Q: What is the target?

A: It is MazG nucleotide pyrophosphohydrolase from Cellulosilyticum, possibly just one domain. The site is mostly helical, with exposed hydrophobic side chains among charged ones. All structures and outcomes here are computed predictions, untested by experiment.

Q: Here is the target: MGLVELYQSYSEINRDYMTFIEETVSIDFKNNQPEEILQLLTQAKKGFEELIAASNEIELREADETNFKDLKYLLVDALFLAIDLLDFYKAGEEGRFKMRVLNHLNKKRRAEMFNEANQMGCPIKQM

And the starting 63-residue minibinder: NPPDLSTPEGRKEFKRQMLEQDLRNTIRSLEFRLREGGASPERIRTAREKIALIREALARAAR

How do they meet?

A: The binder's second helix lies along the target's Y73, V76, F80 and I83, while its first reaches the target's R110 and F114. This design is the initial template, which any better-ranking variant replaces.

Q: What happens with the binder edits R to H at position 43 and I to Y at position 54?

A: The variant ranks far worse, with no reliable pose. In the second helix, R43 lies against the target's F80 and I83 and pairs with D84, while I54 touches its Y73. Histidine may lack the reach, or tyrosine may be too bulky.

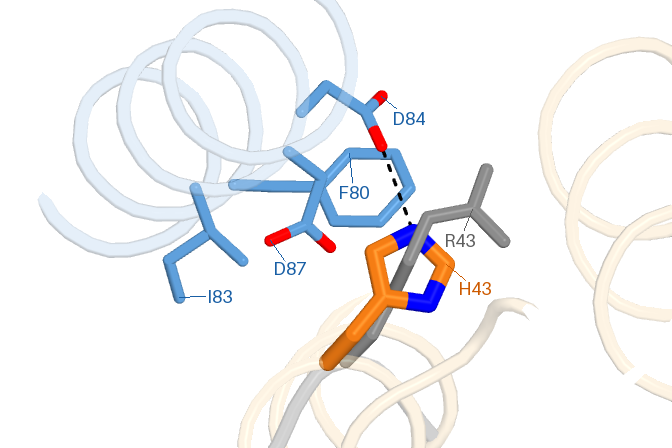
R to H at position 43 near the target's F80, I83 and D84, with the old side chain gray, the new orange and target residues blue. In every panel, a dashed line is a polar contact in that particular model; the text follows the consensus of the predictions, so the two can differ.

Q: D to N at position 22 and E to Q at position 49?

A: Binding is predicted to be far worse, and the placement is uncertain. Both edits remove a negative charge. D22 forms a salt bridge with the target's R110, which asparagine cannot keep; the binder's E49 rests on the target's V76.

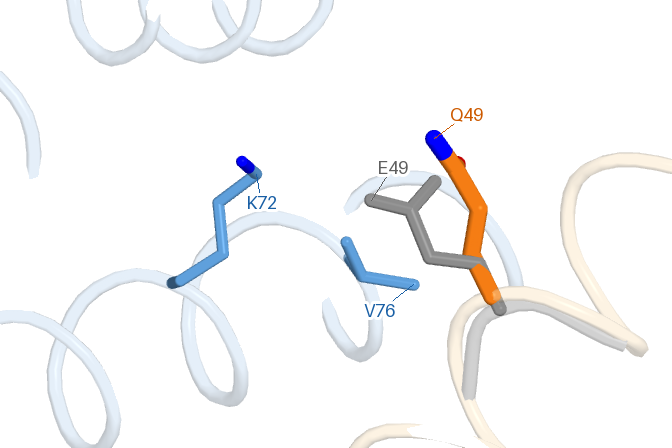
E to Q at position 49, beside the target's K72 and V76.

Q: R to K at position 16 and M to F at position 18?

A: This ranks worse. In the first helix, R16 touches the target's M127 and M18 its F114. Neither replacement keeps a steady contact, so the long, flexible originals may fit better.

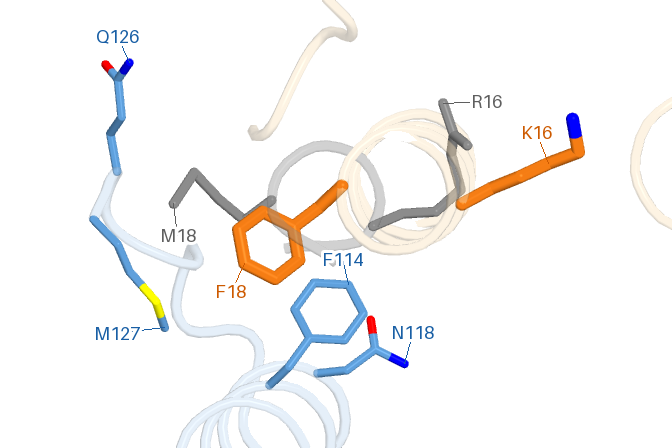
R to K at position 16 and M to F at position 18, with the target's F114 and M127.

Q: L to D at position 23 and A to Y at position 47?

A: A far weaker binder is expected, without a dependable pose. L23 has no steady target contact, but aspartate could destabilize its helix. A47 sits against the target's F80, where tyrosine may not fit.

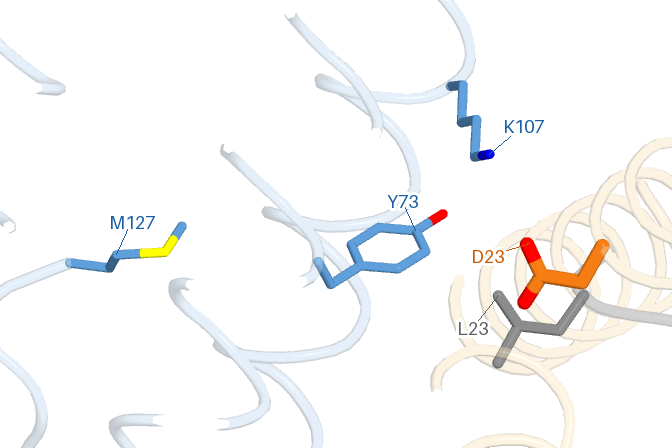
L to D at position 23, with the target's Y73, K107 and M127.

Q: D to G at position 22 and A to M at position 57?

A: It ranks far worse and cannot be placed with confidence. Glycine gives up the salt bridge to the target's R110 and tends to loosen helices. Methionine adds bulk where A57 meets the target's I124.

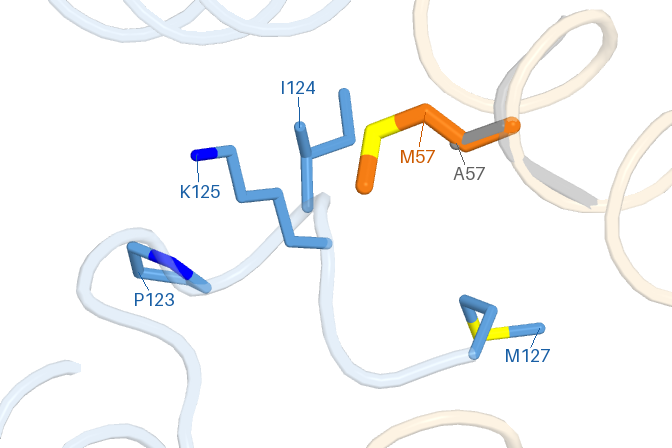
A to M at position 57, overlaid on the template's pose near the target's I124.

Q: K to V at position 50 and I to L at position 54?

A: This is predicted to bind far worse, with no settled pose. K50 lies across the target's Y73 and pairs with its D77, a pairing valine cannot make. Leucine may also fit differently against Y73.

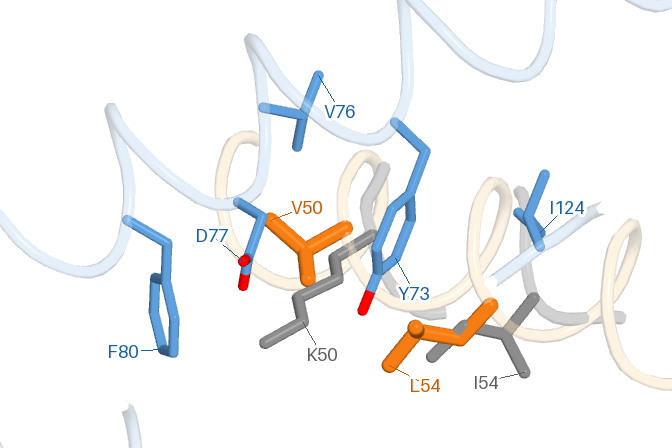
K to V at position 50 and I to L at position 54, overlaid on the template's pose by the target's Y73 and D77.

Q: K to R at position 50 and A to L at position 61?

A: The variant ranks worse. Arginine keeps the bridge to the target's D77 but trades its Y73 for V76 and F80, near the positive K107. The pose shifts, separating the binder's D22 from the target's R110. Position 61 makes no steady contact either way.

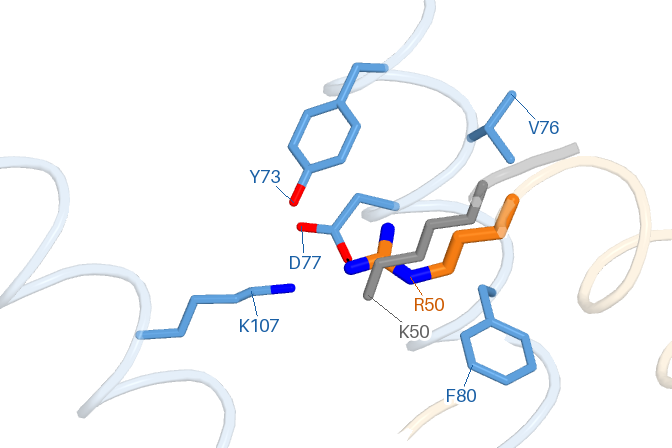
K to R at position 50, among the target's Y73, V76, D77 and F80.

Q: K to R at position 15 and A to I at position 61?

A: Predicted binding is far worse. Position 15 keeps the target's F114 and swaps its A117 for N118, while the new isoleucine only grazes its I124. These small changes do not explain the drop.

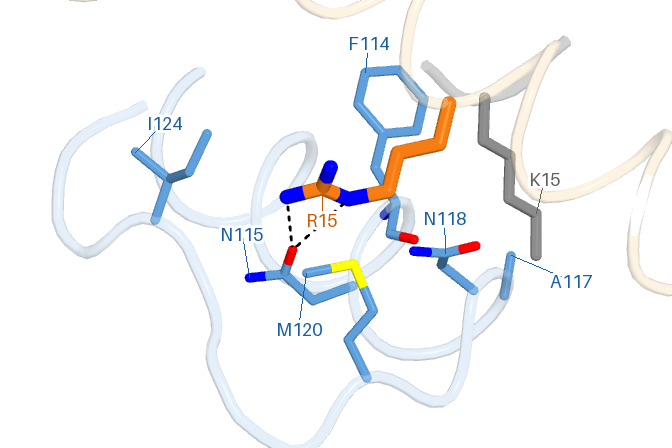
K to R at position 15, with the target's F114, A117 and N118.

Q: E to R at position 42 and R to S at position 43?

A: It ranks far worse, and no trustworthy pose emerges. The original residues pair with the target's K45 and D84, respectively. Arginine at 42 may repel K45, and serine is uncharged and probably too short to cover the target's F80 and I83.

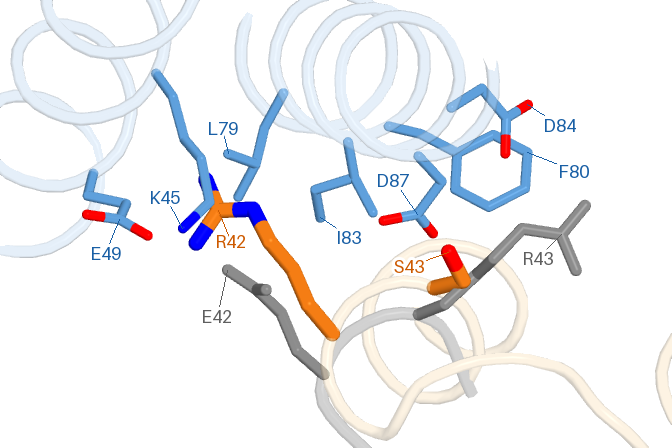
E to R at position 42 and R to S at position 43, overlaid on the template's pose near the target's K45, I83 and D84.

Q: K to R at both positions 12 and 50?

A: This is expected to be a far weaker binder. Position 12 loses its faint touch on the target's A117 and N118. R50 again leaves the target's Y73, the pose shifts, and the bridge to its R110 breaks. The repetition suggests lysine suits position 50 better.

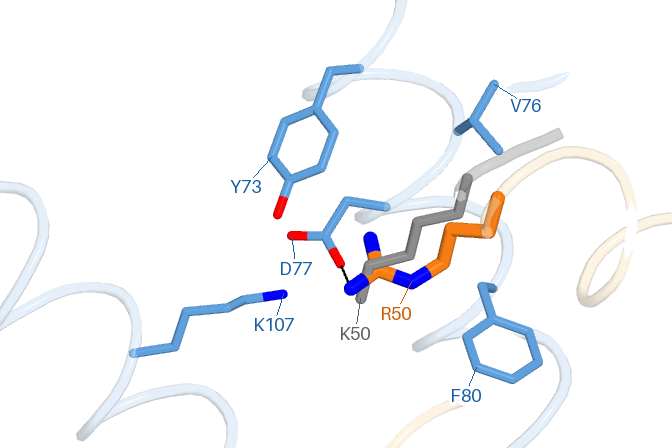
K to R at position 50, with the target's Y73, D77, F80 and K107.

Q: Q to E at position 17 and L to K at position 19?

A: The variant ranks better and becomes the template. K19 keeps leucine's contact with the target's F114 and also reaches its M127, plausibly using lysine's long hydrocarbon stem. Position 17 has no steady target contact before or after, though either edit could contribute.

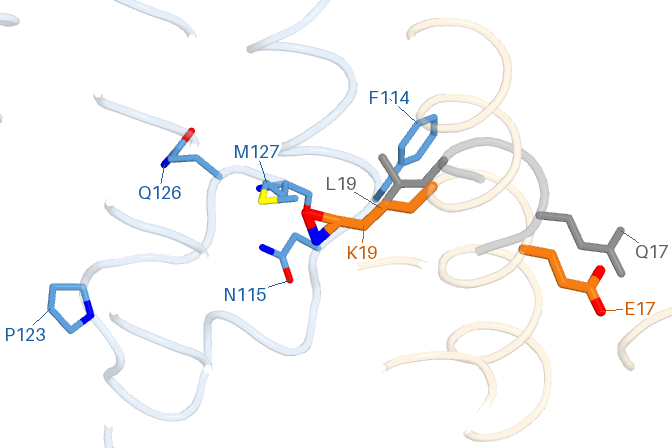
Q to E at position 17 and L to K at position 19, with the target's F114 and M127.

Q: E to Q at position 42 and R to Y at position 43?

A: Against the new template, it is predicted to bind far worse. Q42 hydrogen-bonds to the target's K45 and E49, while Y43 keeps its F80 and I83. The salt bridges to K45 and D84 both disappear, which may be costly together.

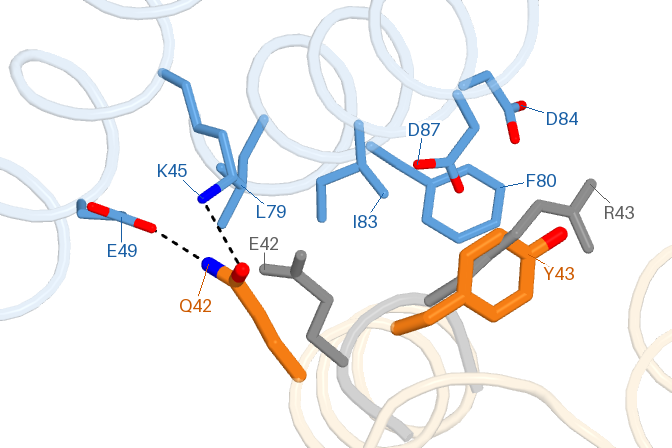
E to Q at position 42 and R to Y at position 43, by the target's K45, E49, F80 and D84.

Q: K to H at position 15 and R to Y at position 43?

A: This ranks far worse. In this template K15 only brushes the target's M113 and F114; histidine meets its A117 instead. Y43 again holds the target's F80 and I83 without the D84 bridge.

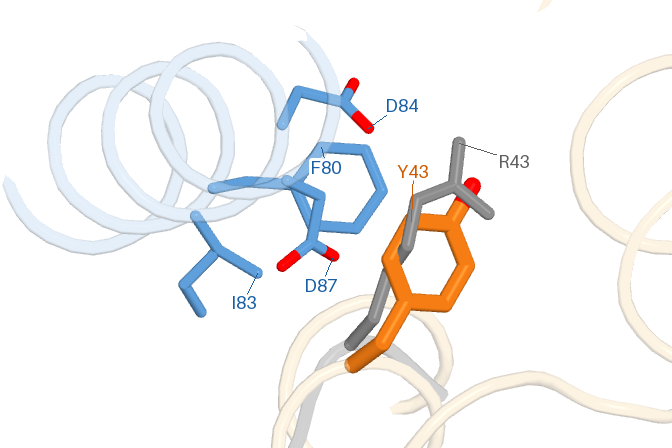
R to Y at position 43, beside the target's F80, I83 and D84.

Q: R to K at position 43 and L to F at position 53?

A: The prediction is a far weaker binder. Yet K43 keeps arginine's contacts and adds a bridge to the target's D87, and F53 meets its K72, Y73 and V76 as leucine does. The contacts leave this unexplained.

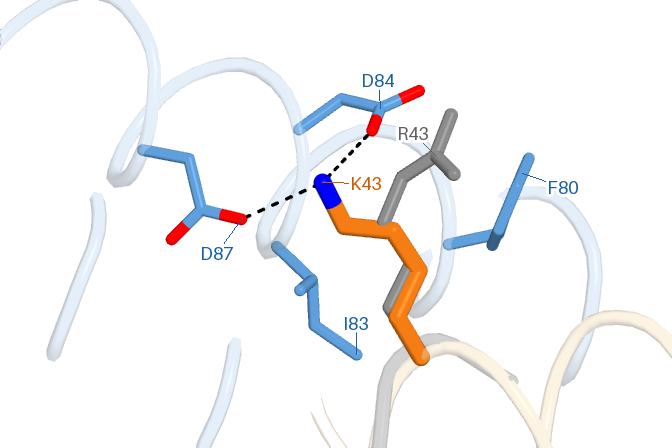
R to K at position 43, near the target's D84 and D87.

Q: K to P at position 15 and E to D at position 42?

A: It ranks far worse, with its position on the target unresolved. Proline may disrupt the first helix near the target's F114, and aspartate may fall short of the target's K45, which E42 reaches.

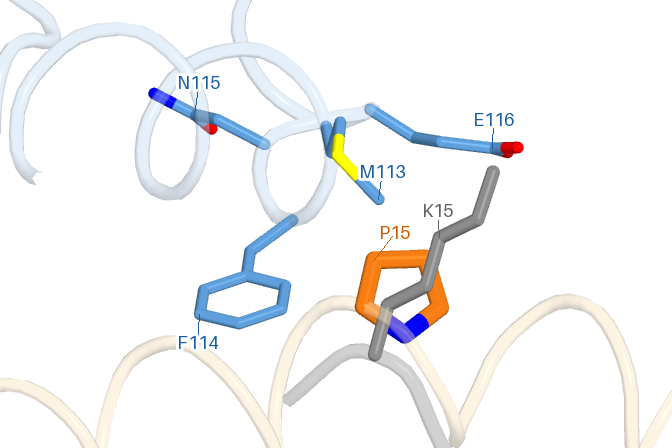
K to P at position 15, overlaid on the template's pose by the target's M113 and F114.

Q: K to M at position 15 and E to Q at position 42?

A: This is predicted to bind better and becomes the template. Methionine settles against the target's M113, F114 and A117, a hydrophobic patch that lysine hardly engages. E42 pairs with the target's K45 but sits near its negative E49, whereas neutral glutamine hydrogen-bonds to both. Both edits look sensible, though neither is isolated.

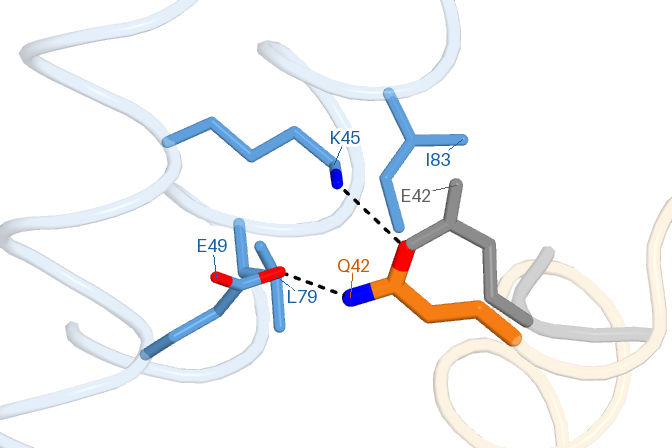
E to Q at position 42, with the target's K45, E49 and I83.

Q: R to Y at position 43 and A to Q at position 52?

A: The variant ranks far worse. Tyrosine keeps the target's F80 and I83 and gives up its D84. Position 52 has no steady target contact with either side chain, so its role is unclear.

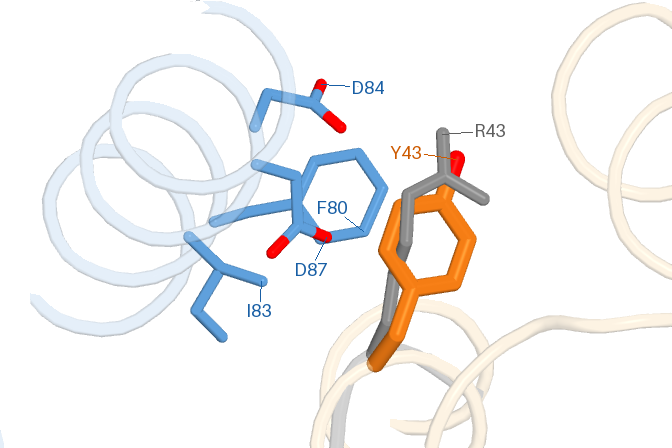
R to Y at position 43, with the target's F80, I83 and D84.

Q: I to E at position 27 and R to Y at position 43?

A: It ranks better and becomes the template. Y43 makes the same trade as before, and position 27 has no steady target contact either way. The pose shifts, however: the binder's R11 gains the target's F114, A117 and N118, while the binder's M18 and K19 leave F114. E27 may favor this arrangement indirectly, so tyrosine's value appears to depend on context.

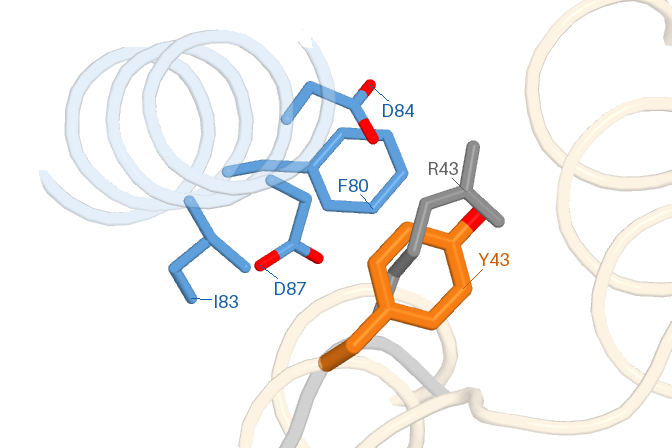
R to Y at position 43, alongside the target's F80, I83, D84 and D87.

Q: Which design is best overall?

A: That last variant, which ranks far better than the start and has a confidently predicted interface. It carries M15, E17, K19, E27, Q42 and Y43.

Its sequence: NPPDLSTPEGRKEFMREMKEQDLRNTERSLEFRLREGGASPQYIRTAREKIALIREALARAAR

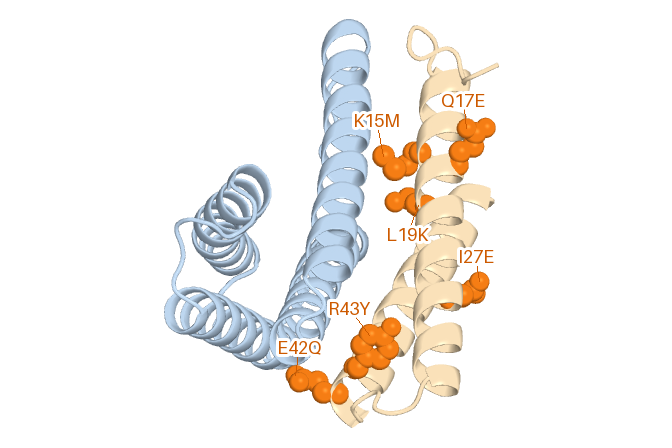
The final complex, with the target pale blue, the binder pale orange and side chains that differ from the start as orange spheres.

Q: What does this target want from a binder?

A: The predictions favor a second helix covering the target's stretch from Y73 to I83, with small T46 and A47 against F80 and aliphatic L53 and I54 against Y73. Around these, they favor binder K50 pairing with the target's D77, E56 with K69, R60 with D70, and neutral Q42 between K45 and E49.

On the first helix, they favor binder R11, F14 and M15 around the target's F114, with hydrocarbon surface to cover it. An acid at 22 pairs with the target's K107 in the final pose, and binder R33 meets the target's D84 and D87. Position 43 needs to cover the target's F80 and I83, with tyrosine favored only alongside E27.

Since edits come in pairs, the cautions are tentative: avoid neutralizing position 22, replacing K50, enlarging positions 47, 53 or 54, and putting proline or glycine in the first helix.